Our target was a PqqD family protein from the Terrabacteria group.

Target sequence: MRIKQGFVMRDVAGQAVVIATGDASRDFHGMVKLNQTAAVVWHGVEEGLDVKAIAERLVAEYDVEAGRALADVGALLARMREQGFVED

Starting nanobody, numbered sequentially along the chain: DVQLVESGGGLVQAGGSLRLSCAASGFLLSTDALYWGRQAPGKGREWVSFIVQALGETAYASSVKGRFTISRDNAKNTLYLQMNNLKPEDTALYYCAKISVSPNLVPDYSWGQGTQVTVSS

Folding the sequences together gives this model.
């Protein structure tokens, strides 16, 4: 699983945002603001981490239970796929 | 509208077993995470178990690991919790929940009304 070509995440004044570039911008307008958790998941996908590795990162950074972190990461990845941000 | 309806609770002796069901309606096939929580009298909600269908993975709170098993039947749109070797401290109102994720990738939880489990010593 990887971020689809044409989507990038940037820090704009301390806010993580996803924007479309190139051909992806033809069908996607504006930007998507990501909270801290979503930004960690996005970065993890950019780095090629799997779900478990991303969840471990959340546990380490935010002191959440591993089960909760894994459930949230799985749900976020499923949504990212549905929205066309990621590909296999 | 999303609805989650729990059933299968009741009164059981310590050491006994129950199987809880959570029937989902108002949405087709979930791509989200589903889980069970519980609330004992006078306490907040406590996480119990979850299943992430996209990953085929399950997890359990340490207090129930080895005794409870979560499963899902997608054809019946139903989530299950098999509870074995029940203890008085398992007494609680058991809720199932659905994790929905917004377009901005923010998780939001939808809860059922709950089914009472009472374990007598």
């Amino acid at each position: 699983m990887r971020i689809k070509q044409g989507f990038v995440m940037r820090d704009v004044a301390g806010q993580a945002v996803v924007i479309a570039t190139g051909d992806a911008s033809r069908d996607f307008h504006g930007m998507v603001k990501l909270n801290q958790t979503a930004a960690v998941v996005w970065h993890g996908v950019e780095e090629g981490l799997d779900v478990k590795a991303i969840a471990e990162r959340l546990v380490a950074e935010y002191d959440v239970e591993a089960g909760r972190a894994l459930a949230d990461v799985g749900a976020l990845l499923a949504r990212m796929r549905e929205q066309g941000f990621v590909e296999d | 509208d999303v609805q989650l309806v729990e059933s299968g609770g009741g009164l059981v002796q310590a050491g006994g077993s129950l199987r809880l069901s959570c029937a989902a309606s108002g949405f087709l096939l979930s791509t989200d995470a589903l889980y069970w929580g519980r609330q004992a009298p006078g306490k907040g909600r406590e996480w119990v178990s979850f299943i992430v269908q996209a990953l085929g993975e399950t997890a359990y709170a340490s207090s129930v690991k080895g005794r409870f098993t979560i499963s899902r039947d997608n054809a019946k749109n139903t989530l299950y919790l098999q509870m074995n070797n029940l203890k008085p401290e398992d007494t609680a109102l058991y809720y199932c929940a659905k994790i929905s994720v917004s377009p901005n990738l923010v998780p939001d939880y939808s809860w059922g009304q709950g089914t009472q489990v009472t374990v007598s010593s």

Every structure and outcome here was predicted by computation, and none was measured.

## Design 1: T31D+L105Y

With T31D+L105Y built into the nanobody, the target was predicted to find it a far looser partner. In CDR3, L105 had nestled among the target's L34, A38, L76, R79 and M80, while T31 in CDR1 had no stable contact. The variant could not be placed reliably. Tyrosine may have been too bulky for that largely hydrophobic patch, but the aspartate could share the blame.

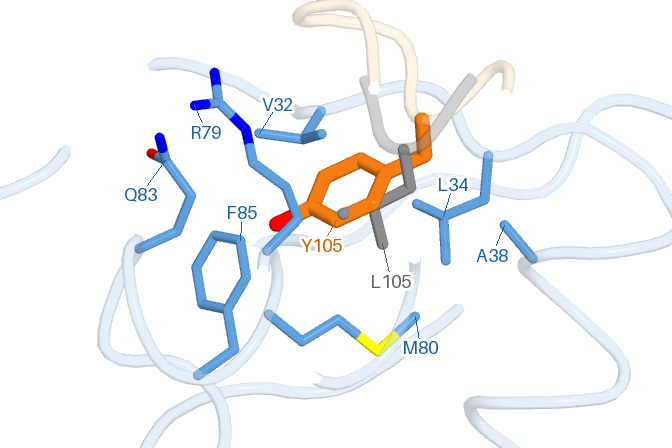
L105Y near target L34, R79 and M80, with the old side chain gray, the new one orange and target residues blue. Each close-up shows one of several predicted models, with close polar atoms joined by dashes; some don't hold up in repeat predictions, and the text doesn't count them.

## Design 2: I99H+N104V

Predicted binding by the I99H+N104V variant fell far behind that of the current lead, still our starting sequence. In CDR3, I99 had rested against target A71 and A75, and N104 had grazed target V32, K33 and L34. No convincing complex emerged. A polar ring plausibly suited those alanines poorly, though histidine was never tested alone.

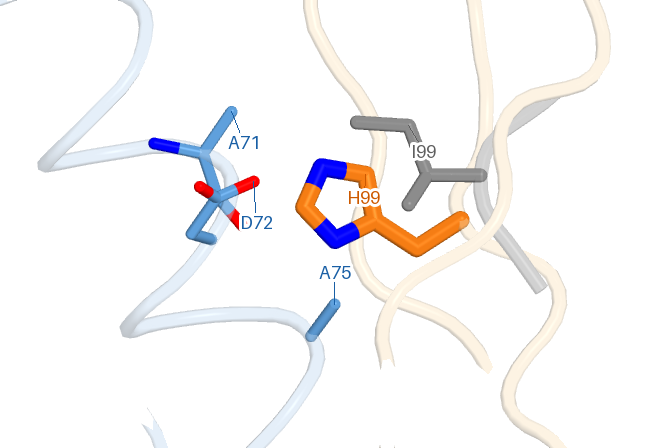
I99H beside target A71, D72 and A75.

## Design 3: E57L

E57L appeared to improve modelled binding. The CDR2 glutamate had no lasting contact, whereas leucine brushed target V51 and G74. Elsewhere, framework W47 gained a backbone hydrogen bond to target E65, and binder L105 lost touch with target A38. An uncharged side chain may have better suited this nonpolar edge. This design became the current lead.

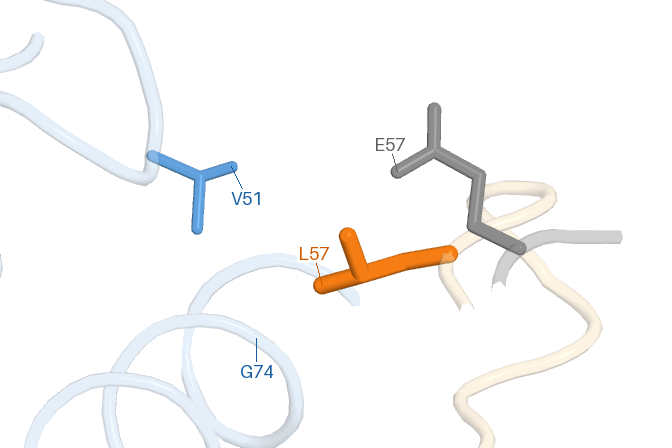
E57L near target V51 and G74, with the old binder laid onto the new pose.

## Design 4: A54V+Y109E

Adding A54V+Y109E made the nanobody a much looser partner in the prediction. In CDR2, A54's backbone hydrogen bond to target R81 gave way to a valine contact with target A78. In CDR3, Y109 had lain against target R68 and D72 and hydrogen-bonded to both, whereas glutamate offered a salt bridge to R68. Binder I99 also traded target A75 for R68. The new charge pair apparently could not offset the losses.

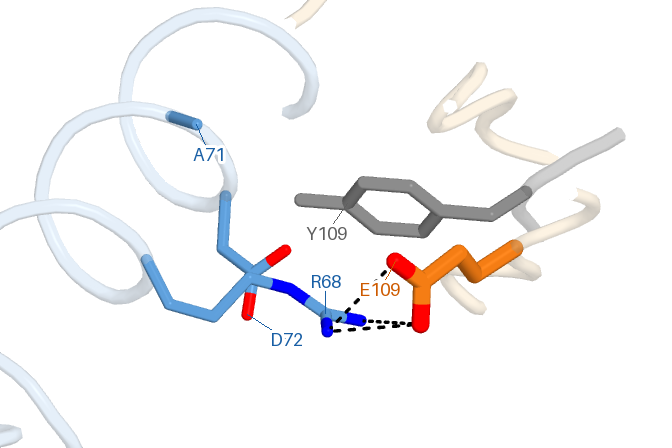
Y109E beside target R68, A71 and D72.

## Design 5: I99L

Computed binding by the I99L variant trailed that of the current lead. Leucine still reached target A75, but met D72 in place of A71. Moving the branch point thus exchanged a nonpolar neighbour for a charged one, suggesting that shape mattered here as well as hydrophobicity.

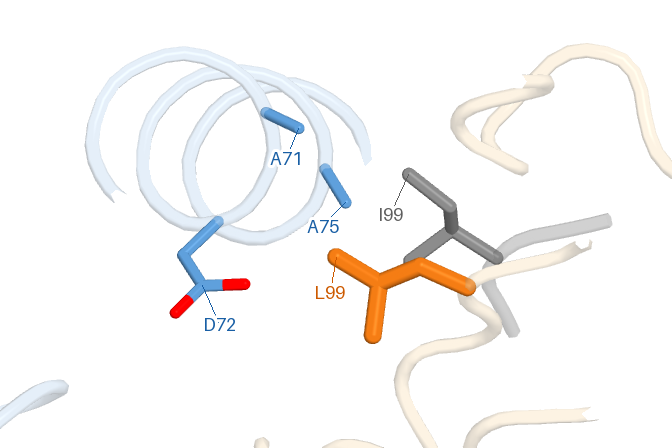
I99L with target A71, D72 and A75.

## Design 6: A33V

A33V was predicted to impair binding. This CDR1 residue touched target A75 both before and after, so the contacts did not explain the loss. Perhaps there was little room for extra bulk against the helix.

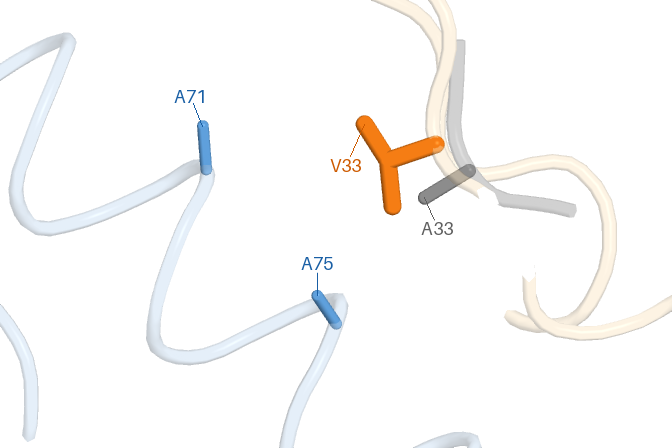
A33V beside target A71 and A75.

## Design 7: V52D

With V52D, the target was expected to find the nanobody a far weaker partner. The CDR2 valine had sat against target G74, where the absence of a side chain exposes the helix backbone. The variant had no dependable binding arrangement, probably because covering that spot with aspartate would bury an unpaired charge.

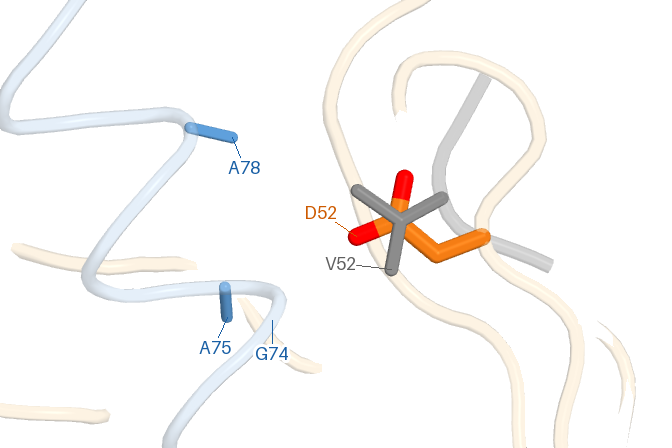
V52D near target G74, A75 and A78.

## Design 8: F50L+L55G

Modelled binding by F50L+L55G lagged far behind the current lead. In CDR2, leucine 50 kept phenylalanine's contacts with target L70 and A71 and added G67. Glycine 55, however, surrendered leucine's hold on target G74, L77 and A78. Lost hydrophobic cover was a likely cause, though the substitutions could not be judged separately.

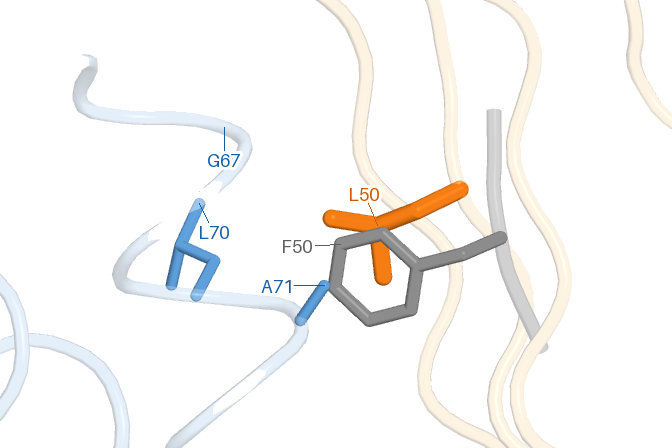
F50L beside target G67, L70 and A71.

## Design 9: F50S

F50S appeared to impair predicted binding severely. Where the aromatic ring had pressed against target L70 and A71, serine only skimmed G67 and A71, and binder W47 no longer leaned on target E65. This single substitution suggested that a small polar group could not replace the ring's broad nonpolar surface.

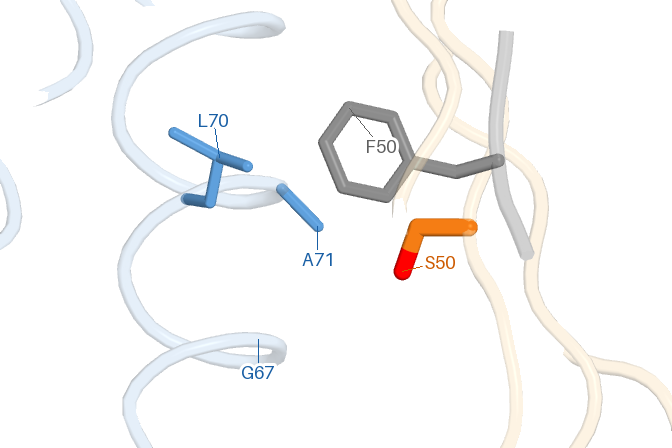
F50S with target G67, L70 and A71.

## Design 10: Y35A+V101I

Introducing Y35A+V101I gave the target a far looser predicted partner. In CDR3, isoleucine preserved valine's contacts with target A75, L76 and R79, including the backbone hydrogen bond to R79. In CDR1, alanine lost tyrosine's contact with target A71. Binder I99 also left A71, and binder W47 lost its hydrogen bond to target E65. That pointed toward Y35A without clearing V101I.

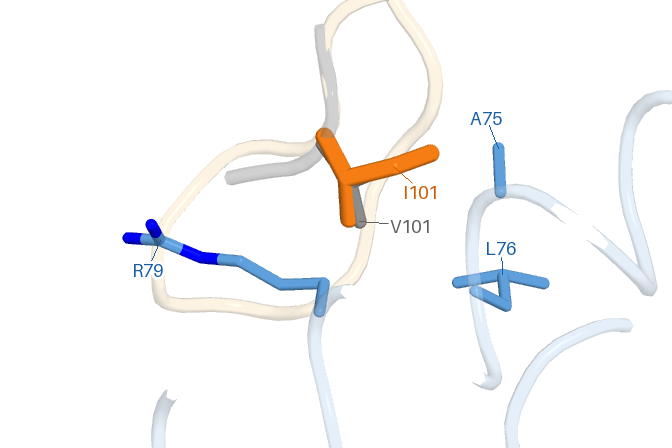
V101I beside target A75, L76 and R79.

## Design 11: S102R+L105E

Computed binding by S102R+L105E fell far short of the current lead. In CDR3, S102 had lightly touched target R79 and Q83, while L105 lay against target L34, R79 and M80. The variant's placement was too uncertain to read. Arginine near R79 might have caused repulsion, and glutamate would have brought charge into a greasy patch.

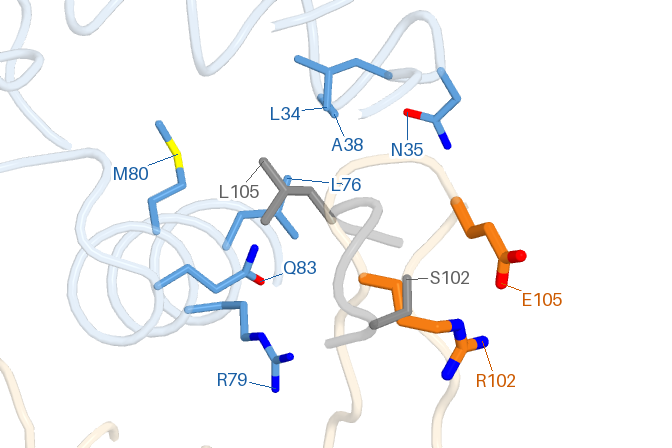
S102R+L105E laid onto the earlier design's pose, near target L34, R79, M80 and Q83.

## Design 12: Y109L

Y109L appeared to have little effect on modelled binding. Leucine stayed against target R68 but gave up the D72 contact and tyrosine's hydrogen bonds. Meanwhile, binder W47 gained target L70, and binder I99 lost target A75. Those hydrogen bonds therefore seemed dispensable, at least while a side chain still covered R68. The substitution was not kept.

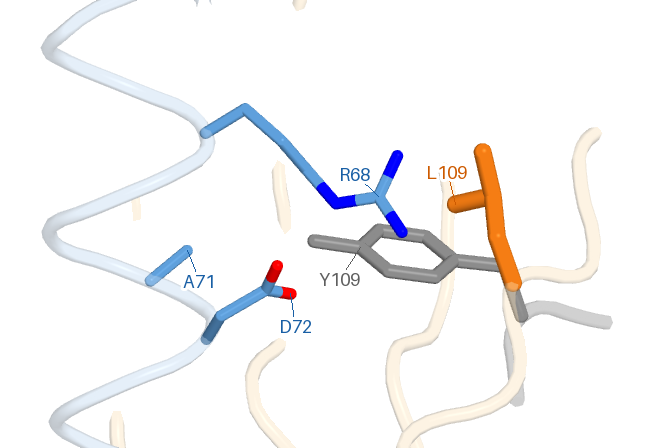
Y109L with target R68, A71 and D72.

## Design 13: L29S+P103A

With L29S+P103A, the target was predicted to find the nanobody a tighter partner. Position 29 in CDR1 made no persistent contact in either form. In CDR3, alanine kept the backbone hydrogen bond to target Q83 but lost proline's contact with target R79. The contacts did not explain the gain, although removing proline may have relaxed the loop. Both substitutions joined E57L in the current lead.

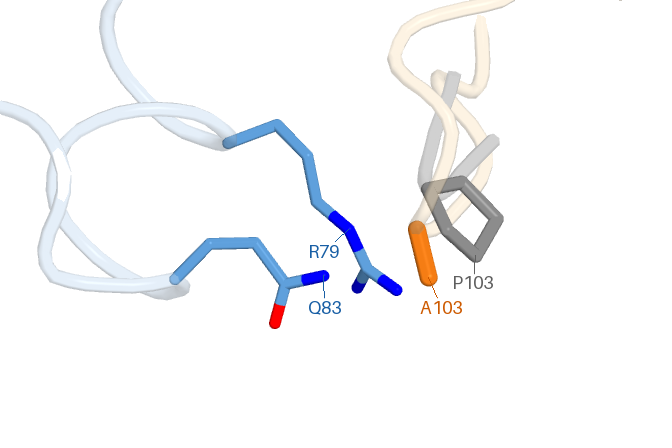
P103A beside target R79 and Q83.

## Design 14: T31F+L57T

Predicted binding by T31F+L57T trailed the current lead by a wide margin. Binder T31 by now rested against target A78 and E82, as did phenylalanine. Threonine 57 lost leucine's light touch on target V51 and G74. Binder S102 gained a backbone hydrogen bond to target R79, but binder A33 and L105 lost target A71 and F85, respectively. Either crowding at 31 or the missing leucine could have been responsible.

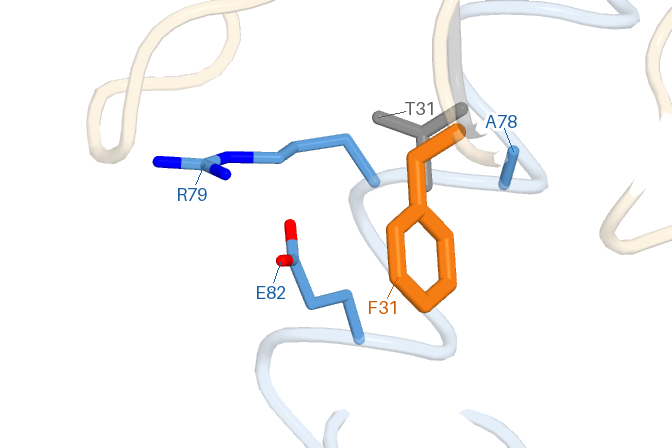
T31F near target A78, R79 and E82.

## Design 15: P107L

P107L was predicted to improve binding. In the current lead, this CDR3 proline had merely grazed target N35. Leucine reached target D72 and L76, although binder I99 lost target A75. The longer nonpolar side chain probably filled space along the helix, and it was carried forward.

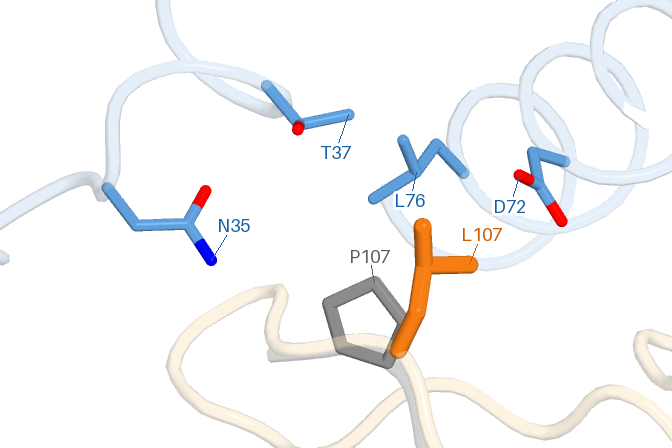
P107L with target N35, T37, D72 and L76.

## Design 16: V106T

Engineering in V106T left the nanobody an essentially unchanged partner in the prediction. Valine and the similarly shaped threonine both just brushed target N35, consistent with a peripheral CDR3 position that tolerated a hydroxyl. The current lead kept its valine.

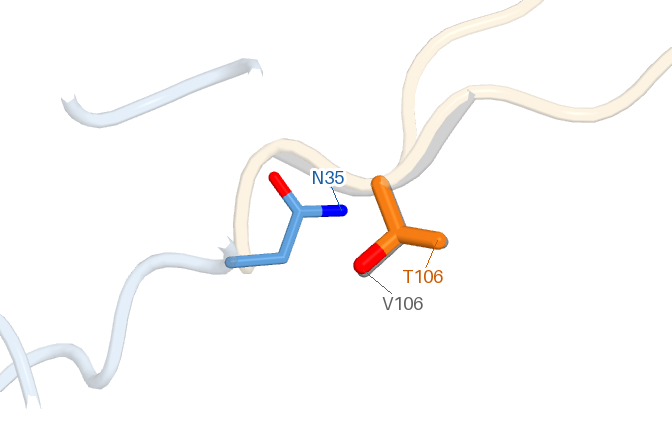
V106T beside target N35.

## Design 17: L107Y

Modelled binding by the L107Y variant fell below that of the current lead. Tyrosine retained target D72 and L76, added T37 and hydrogen-bonded to the D72 backbone. Binder Y35 gained target R68, and binder L105 gained target V32 and L76. Yet binder A103 lost its backbone hydrogen bond to target Q83. Accommodating the ring may have shifted the loop at a cost that the added contacts did not repay.

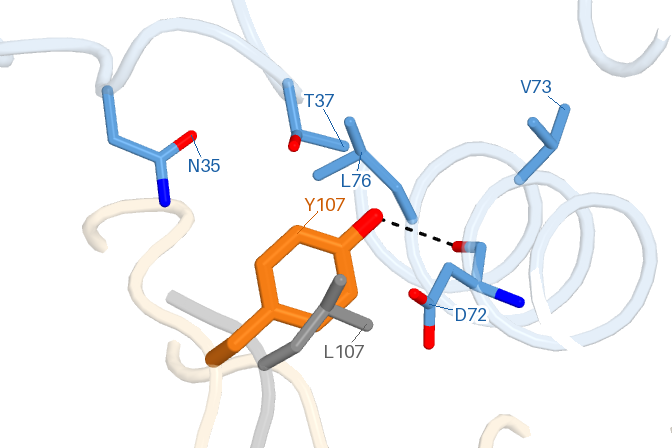
L107Y near target T37, D72 and L76.

## Design 18: A103D+L107P

A103D+L107P appeared to weaken computed binding. Aspartate formed a salt bridge with target R79 and both touched and hydrogen-bonded to target Q83, replacing alanine's backbone bond. Restoring proline exchanged target D72 and L76 for a faint contact with N35, while binder I99 regained target A75. Since leucine had earlier outperformed proline, the reversal plausibly contributed, and aspartate's own effect remained unknown.

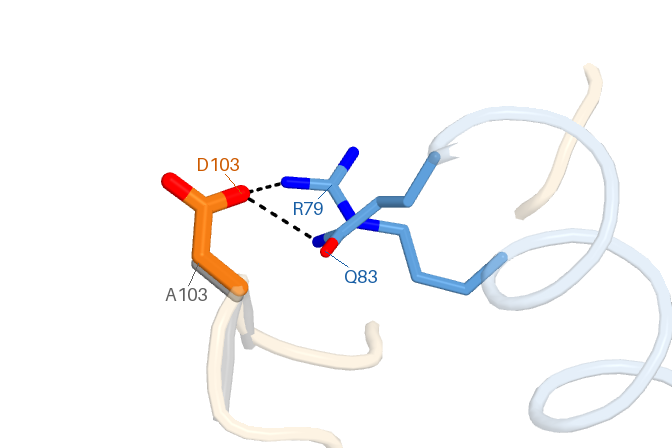
A103D beside target R79 and Q83.

## What the predictions favored

The overall best was design 15, carrying L29S+E57L+P103A+P107L, with far better predicted binding than the start and a confidently modelled interface.

Final sequence: DVQLVESGGGLVQAGGSLRLSCAASGFLSSTDALYWGRQAPGKGREWVSFIVQALGLTAYASSVKGRFTISRDNAKNTLYLQMNNLKPEDTALYYCAKISVSANLVLDYSWGQGTQVTVSS

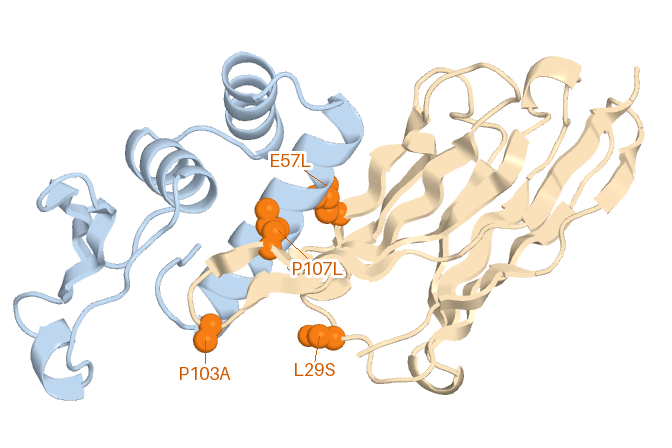
The final complex, with the target pale blue, the binder pale orange and side chains that differ from the start as orange spheres.

The predictions favored a largely nonpolar grip along the target helix from G67 to Q83. The binder's F50 covered target L70 and A71, its V52 and L55 covered G74, and its I99 met A71. Farther along CDR3, V101, L105 and L107 engaged the patch around target L34, L76 and M80. Backbone hydrogen bonds tied binder W47, A54, V101 and A103 to target E65, R81, R79 and Q83, respectively.

Single substitutions in the binder favored a small residue at 33, a large hydrophobe at 50, valine over aspartate at 52, isoleucine over leucine at 99, and leucine at both 57 and 107. Serine 29 and alanine 103 were supported only as a pair. Position 106 accepted valine or threonine, and 109 accepted tyrosine or leucine against target R68.

The predictions argued against shrinking the hydrophobic contacts, placing charge at 52 or probably 105, and adding bulk beyond alanine at 33 or leucine at 107. They favored well-fitted nonpolar side chains, and a new salt bridge or hydrogen bond was no guarantee of a gain.